The target is a response regulator receiver protein from Cytophagales: MDSNESLSIFIVDDDLFCQNLYEQFIRNLGYTNITLFSDGQECLNRLTDQPDVILLDYRMEPLDGLDVLRKIKRFNPDIYLVVISGQDDLQVAVDALKYGAFDYIIKGQNDFEKIESVLKKIQNVMALLQQRPRGRWQKLLTMLGAI

The starting nanobody, numbered sequentially along its chain: QVQLQESGGGLVMTGGSLRLSCAVSGRTSSVNTVAWFRQAPGKEREFVSGMVLYVDITYSADSVKDRFTISRDKTKNTVYLQMNSLKPEDTAVYYCAANGRDTLGSYSGSKFFDYWGQGTQVTVSS

Folding the sequences together gives this model.
């Protein structure tokens, strides 16, 4: 229920109109912890804020989204990175997934529905990981004779 | 096909208000985004305000966001641009544009809009 409010989301897009549209939509879904970047380097400088999710525009100048993506995944491979692109290019999608993007979304092609879907998937995964059974760890501890 | 017809332009004094209308007809169910652009003499066409219809989210250029409001009447398939506190620099031909659901593009770039009206003149005098 309250996990929407705790999920930390970065939106990185130098198209300020798209950036603000995505923010409005995501806030309407109930997410409140949203930080906007129009510069890939400023996003990289703030990775120590430990975002859970990054929505990353693939084509940004001067630093393109592929370079930003690779640096994010090298910093923390557990960040859920969603690439958003203004073009329908198979090679762009392949490259994004190759370098560890969680998903790839094309601007203007049901992008708002896909953003909602991917955020819910990420929340479900994170909820399951928080509920990862202490029983597995307790079972291990019992086998080791600690309890 | 989608057809767009602008109306509501005219002459208005500085500080006045005007409401532009864009009637959308044809295959209206295929329209994703409707936006207003403007072009002043000797200048490039620029984005003014837009609306993503299927989520009812609006967006505007910074130069107009406190003065112009985009809205729609779903029953009439009409999109409006309410222009308040008009200034001489708002003088331009105003164009309505539409983009379909399957068209790649940005939400503010003119090259990504497939359908255009013929424009309506807005003149703001001192």
């Amino acid at each position: 229920m309250d996990s929407n409010e705790s999920l930390s989301i970065f939106i990185v897009d130098d198209d300020l109109f798209c950036q603000n549209l995505y923010e409005q939509f995501i806030r309407n879904l109930g997410y409140t912890n949203i930080t906007l970047f129009s510069d890939g380097q400023e996003c990289l400088n703030r990775l120590t804020d430990q975002p859970d999710v990054i929505l990353l525009d693939y084509r940004m100048e001067p630093l393109d989204g592929l370079d930003v993506l690779r640096k994010i995944k090298r910093f923390n491979p557990d960040i859920y990175l969603v690439v958003i692109s203004g073009q329908d290019d198979l090679q762009v999608a392949v490259d994004a997934l190759k370098y560890g993007a969680f998903d790839y979304i094309i601007k203007g092609q049901n992008d708002f529905e896909k953003i909602e879907s991917v955020l819910k998937k990420i929340q479900n995964v994170m909820a399951l990981l928080q509920q990862r059974p202490r029983g597995r760890w307790q079972k291990l501890l019992t086998m080791l004779g600690a309890i | 096909q989608v057809q767009l017809q602008e109306s509501g332009g005219g002459l208005v004094m500085t500080g006045g208000s005007l409401r532009l209308s864009c009637a959308v007809s044809g295959r209206t169910s295929s329209v994703n985004t409707v936006a207003w652009f403007r072009q002043a003499p000797g200048k490039e066409r620029e984005f003014v305000s837009g609306m993503v219809l299927y989520v009812d989210i609006t967006y505007s250029a910074d130069s107009v966001k406190d003065r112009f409001t985009i809205s729609r009447d779903k029953t009439k398939n009409t999109v409006y641009l309410q222009m308040n506190s008009l200034k001489p620099e708002d003088t331009a031909v105003y164009y309505c544009a539409a983009n379909g659901r399957d068209t790649l593009g940005s939400y503010s770039g003119s090259k990504f809009f497939d359908y255009w009206g013929q424009g309506t003149q807005v003149t703001v005098s001192s």

All structures and binding effects here are computed rather than measured.

## Design 1

How does Ile57→Phe + Gly105→Asp affect recognition of the target? Predicted recognition suffers. The binder's Ile57, in CDR2, lies against target Leu21, Gln24 and Phe25, while Gly105, in CDR3, grazes target Lys107. The variant has no reliable pose, so either the larger ring or the new charge could be responsible.

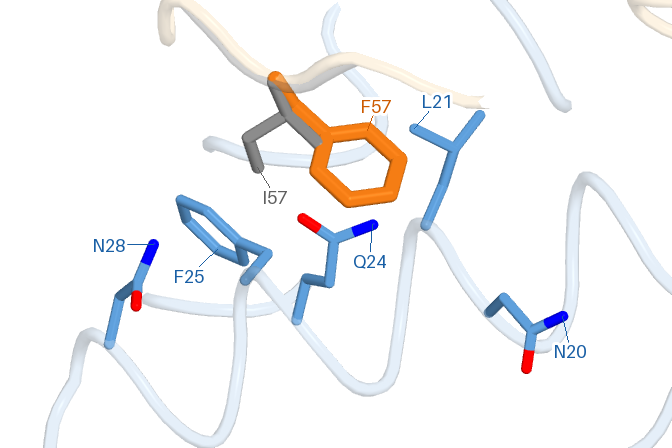
Ile57→Phe overlaid on the baseline pose near target Leu21, Gln24 and Phe25, with the old side chain gray, the new one orange and target residues blue. Dashes in these pictures mark polar contacts in a single prediction; some don't hold up in repeat predictions, and the text doesn't count them.

## Design 2

How does Asp102→Phe + Gly105→Ala rate as a modification? Most likely harmful to predicted binding. Asp102, in CDR3, has no steady target contact to lose, and no convincing complex emerges. Two unfavorable designs now replace Gly105, hinting that it needs glycine's small size or flexibility.

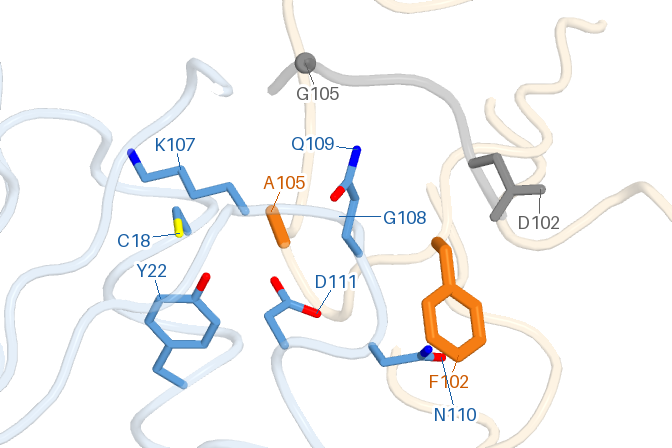
Asp102→Phe + Gly105→Ala overlaid on the baseline pose near target Lys107, Gly108 and Gln109.

## Design 3

What happens with Val55→Leu + Ser108→Gly? Predicted binding gets weaker. Val55, in CDR2, rests against target Phe25 and Phe112, and Ser108, in CDR3, against target Phe17. Leucine may crowd the first site and glycine may loosen the second, but the pose is too uncertain to tell.

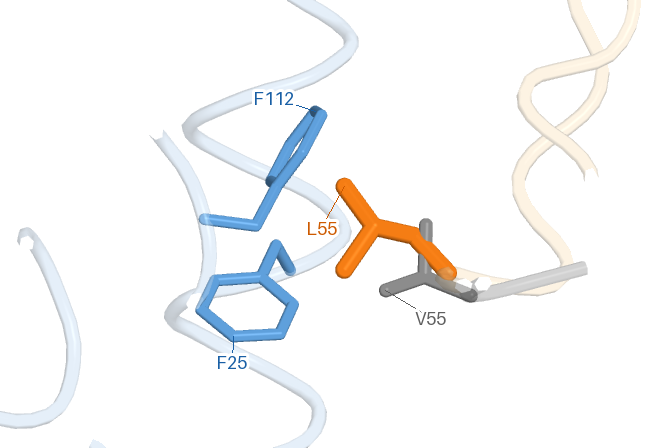
Val55→Leu overlaid on the baseline pose beside target Phe25 and Phe112.

## Design 4

Might Tyr54→Arg + Tyr59→Trp bind more poorly? Yes, poorer binding is expected, with no dependable pose. In CDR2, Tyr54 hydrogen-bonds to target Asp111 and touches target Phe112, while Tyr59 meets target Phe17 and Leu21. Arginine's charge or tryptophan's bulk may fit badly against these greasy side chains.

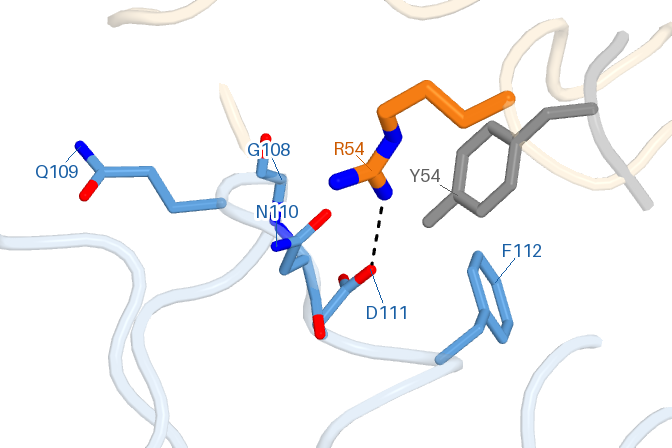
Tyr54→Arg near target Asp111 and Phe112.

## Design 5

How should Ile57→Phe + Leu104→Ala compare with the baseline? Predicted binding is greatly improved. Phe57 keeps target Leu21 and Gln24, gives up Phe25, and reaches Phe17 and Asn20. In CDR3, Leu104 touches target Asp88, Ile106 and Gln109, whereas alanine retains close contact only with Gln109. The binder's Val52 gains target Phe17, Val55 gains Leu21, and Tyr59 trades Leu21 for Leu16.

A broad ring plausibly suits the hydrophobic helix face, and alanine may let CDR3 settle, though neither is tested alone. Phe57's presence here makes Asp105 the likelier problem in design 1. Both mutations enter the baseline.

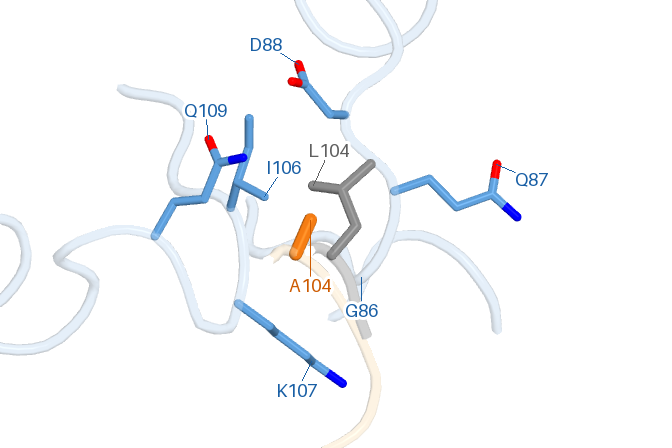
Leu104→Ala near target Asp88, Ile106 and Gln109.

## Design 6

Should we worry about Tyr54→Ser + Gly105→Asp? Yes, binding is predicted to worsen sharply, and the binder cannot be placed reliably. Tyr54 touches target Phe112, and Gly105 now makes backbone-to-backbone hydrogen bonds with target Gly86 and Lys107. Such a close approach may leave no room for a side chain at 105.

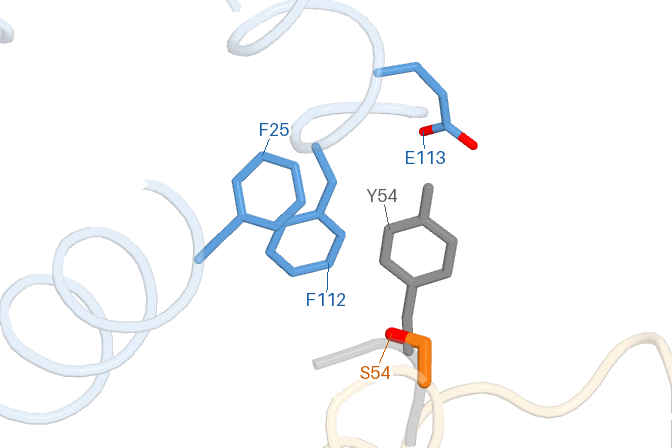
Tyr54→Ser overlaid on the baseline pose near target Phe25, Phe112 and Glu113.

## Design 7

What does Phe57→Asn + Tyr59→Trp do to recognition? Predicted recognition suffers badly, leaving no credible pose. Both original rings contact target Phe17, with Tyr59 also reaching Leu16. Small, polar asparagine would cover less of this hydrophobic surface, and tryptophan, as in design 4, may be too bulky.

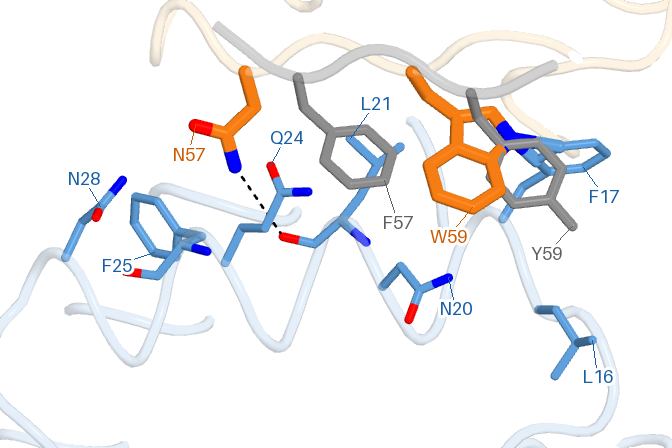
Phe57→Asn + Tyr59→Trp beside target Leu16, Phe17, Leu21 and Gln24.

## Design 8

How would you rate Thr103→Ile + Tyr107→Gln? Very harmful, by prediction, with the pose unresolved. In CDR3, Thr103 only skims target residues 107–109, but Tyr107 lies against target Phe17, Leu21 and Gly108 and hydrogen-bonds to Asp111. Glutamine can form hydrogen bonds but lacks the ring, making it the likelier cause.

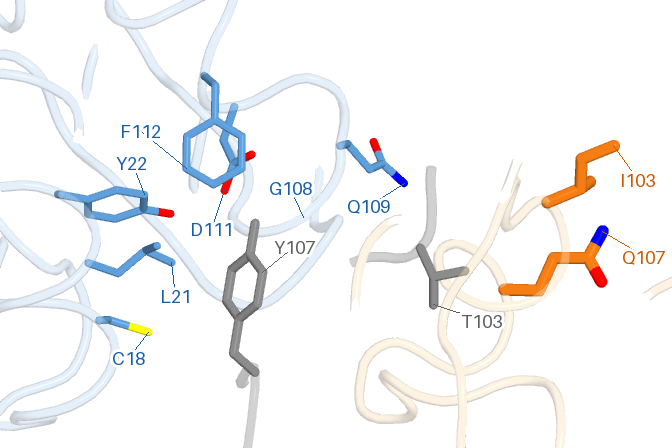
Thr103→Ile + Tyr107→Gln overlaid on the baseline pose near target Leu21, Gly108 and Asp111.

## Design 9

What happens if we choose Tyr54→Leu + Gly105→Leu? Predicted binding gets much weaker, and no stable placement appears. Leucine could plausibly replace Tyr54 against target Phe112, but at 105 it adds bulk where the backbones meet. Acidic, small and hydrophobic replacements for Gly105 have all accompanied losses.

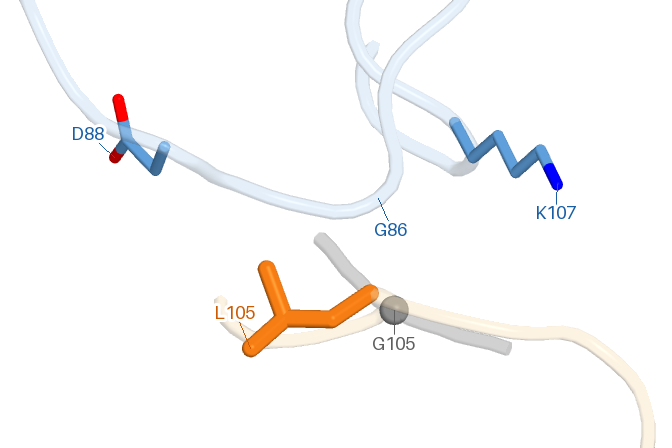
Gly105→Leu beside target Gly86, Asp88 and Lys107.

## Design 10

Is Val55→Lys + Ser108→Leu expected to bind more poorly? Yes, far poorer binding is expected. The pose shifts: Lys55 forms a salt bridge with target Glu116 in place of valine's contacts with Leu21, Phe25 and Phe112. Leu108 loses serine's contact with target Phe17, which the binder's Val52 and Phe57 also leave. The new charge pair apparently cannot repay the lost hydrophobic contacts.

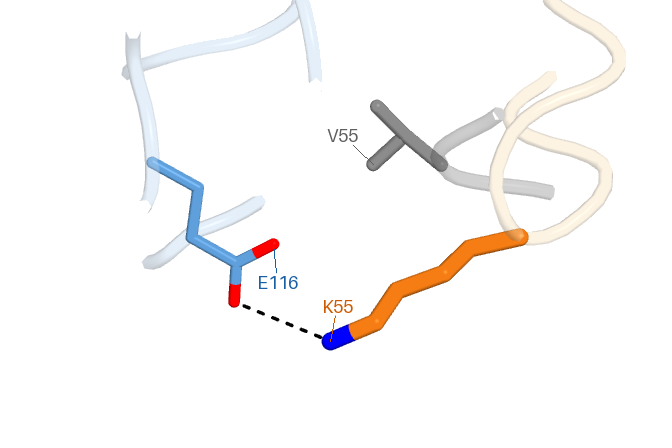
Val55→Lys near target Glu116, with the old binder laid onto the new pose.

## Design 11

Where should Asp102→Gly + Ala104→Arg stand against the baseline? Predicted binding is severely impaired, without a trustworthy pose. Asp102 now hydrogen-bonds to target Gln109 through its backbone, which glycine could also do. Ala104 sits against the same residue, where a long, charged arginine seems harder to accommodate.

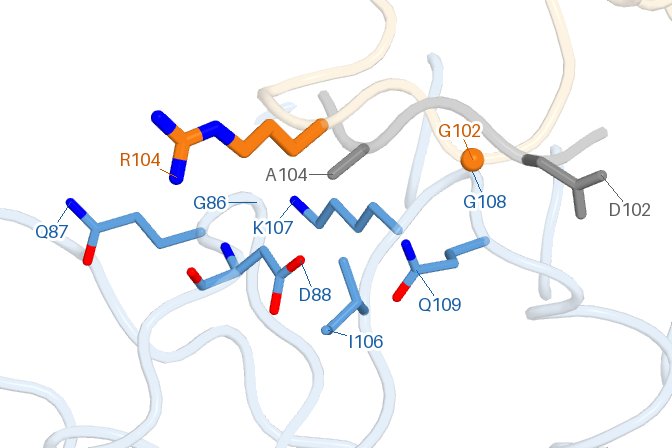
Asp102→Gly + Ala104→Arg near target Asp88, Lys107 and Gln109.

## Design 12

Could Tyr54→Ser + Asp102→Gly wreck binding? No, it is predicted to enhance it. Ser54 only brushes target Phe112, and Gly102 preserves the backbone bond to Gln109. The binder's Tyr107 and Ser108 gain backbone hydrogen bonds to target Asp15, and Tyr59 reaches Asn20. In exchange, Val55 leaves target Leu21, Ala104 loosens from Gln109, and Gly105 loses its bond to Lys107.

The smaller residues may let the loops reseat. Both enter the baseline, and their tolerance here points to Asp105 and Arg104 as the liabilities in designs 6 and 11.

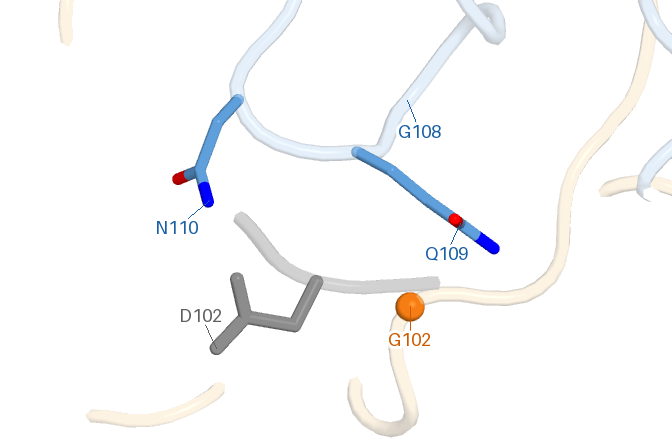
Asp102→Gly beside target Gly108, Gln109 and Asn110.

## Design 13

How does recognition respond to Gly50→Tyr + Val55→Met? Predicted recognition suffers greatly, and the pose is uncertain. Gly50, in CDR2, lies just within reach of target Phe17, where a tyrosine could collide. Methionine, like leucine earlier, may be too long for Val55's place against target Phe25 and Phe112.

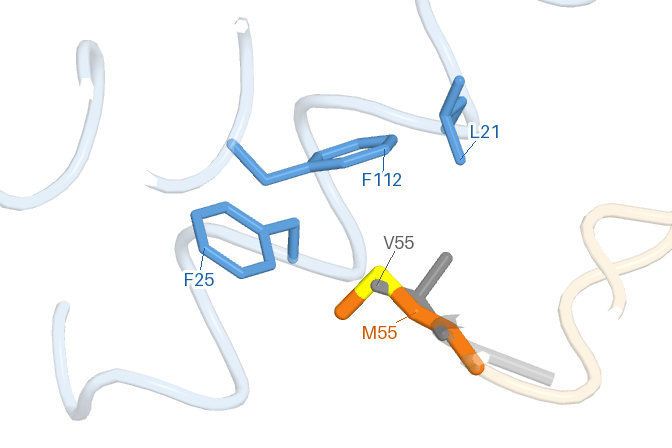
Val55→Met overlaid on the baseline pose near target Leu21, Phe25 and Phe112.

## Design 14

What rating does Tyr59→Phe + Gly102→His earn? Very harmful to predicted binding. The pose shifts, with Phe59 keeping target Phe17 but exchanging Leu16 and Asn20 for Leu21. His102 loses the backbone bond to target Gln109, and the binder's Val52 and Phe57 leave Phe17. Whether the missing hydroxyl or the added histidine drives this is unclear.

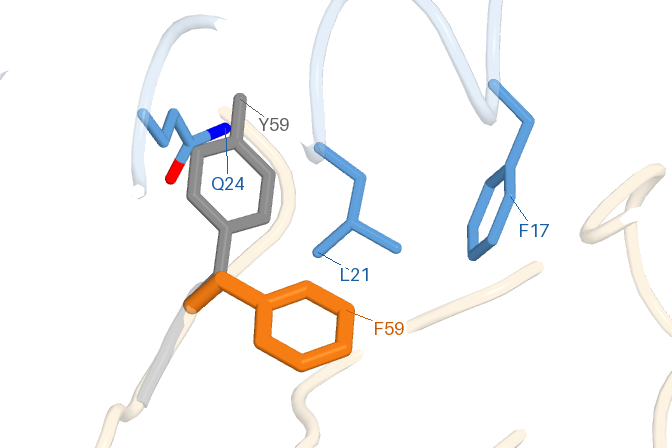
Tyr59→Phe near target Phe17, Leu21 and Gln24, with the old binder laid onto the new pose.

## Design 15

What happens with Gly102→Thr + Tyr107→Val? Predicted binding gets much weaker, with no reliable complex. Tyr107 spans target Phe17, Cys18 and Leu21 and hydrogen-bonds to Asp111. Valine is hydrophobic but has neither that reach nor a hydroxyl. Branched threonine may also hinder the backbone bond to target Gln109.

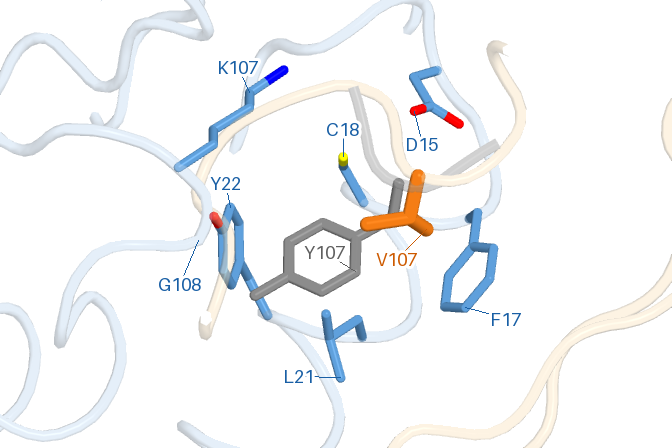
Tyr107→Val overlaid on the baseline pose near target Asp15, Phe17, Cys18 and Leu21.

## Design 16

Might Val55→Asp + Phe57→Ile bind more poorly? Yes, much poorer binding is expected, and no clear pose is found. Aspartate would put a charge against target Phe25 and Phe112, probably at a cost in lost hydration. Restoring isoleucine also removes the ring that reaches target Phe17 and Asn20.

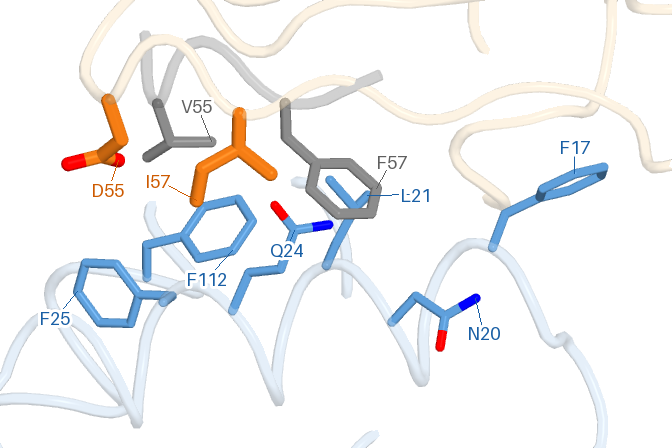
Val55→Asp + Phe57→Ile near target Phe17, Leu21, Phe25 and Phe112.

## Design 17

How should Gly102→Pro + Ala104→Arg fare against the baseline? Predicted binding is strongly impaired. Proline, which has no backbone NH, loses the bond to target Gln109. Ala104 lightly touches the target around Gly86 and Lys107, whereas arginine merely grazes target Arg59, a like charge. The binder's Ser108 also loses its backbone bond to target Asp15, suggesting that CDR3 is unseated.

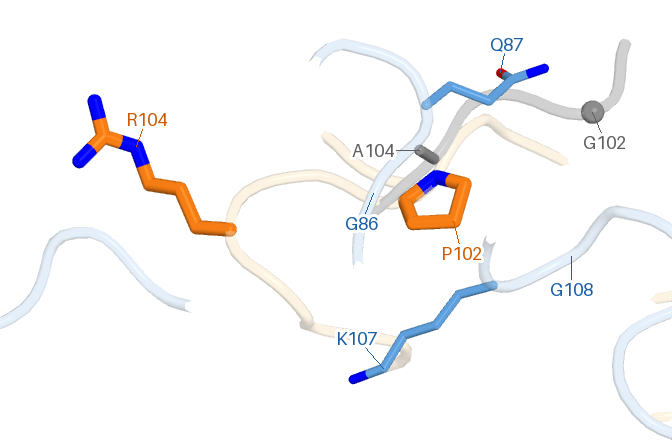
Gly102→Pro + Ala104→Arg near target Gly86, Lys107 and Gly108, with the old binder laid onto the new pose.

## What the target wants

The best design is design 12, carrying Tyr54→Ser + Ile57→Phe + Asp102→Gly + Leu104→Ala. It has a confident modelled interface and is predicted to bind far better than the start.

Its sequence: QVQLQESGGGLVMTGGSLRLSCAVSGRTSSVNTVAWFRQAPGKEREFVSGMVLSVDFTYSADSVKDRFTISRDKTKNTVYLQMNSLKPEDTAVYYCAANGRGTAGSYSGSKFFDYWGQGTQVTVSS

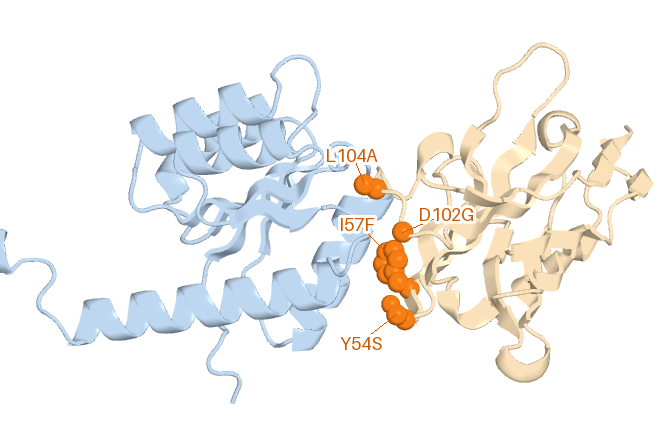
The final complex, with the target pale blue, the binder pale orange and side chains that differ from the start as orange spheres.

The predictions favor covering the target's helical patch around Phe17 and Leu21 with the binder's Phe47, Val52, Phe57, Tyr59 and Tyr107, while compact Val55 meets target Phe25 and Phe112. Tyrosine suits 107 because it offers both a ring and a hydrogen bond to target Asp111. Position 54 needs no ring.

Against the target's loops, they favor small CDR3 residues: Gly102 and Gly105 for backbone bonds to target Gln109 and Gly86, alanine at 104, and Ser108 to hydrogen-bond with target Asp15.

Since every mutation comes in a pair, individual effects remain inferences. With that caution, the predictions favor avoiding longer or charged residues at 55, any side chain at 105, arginine at 104, tryptophan at 59, and loss of the rings at 57 and 107.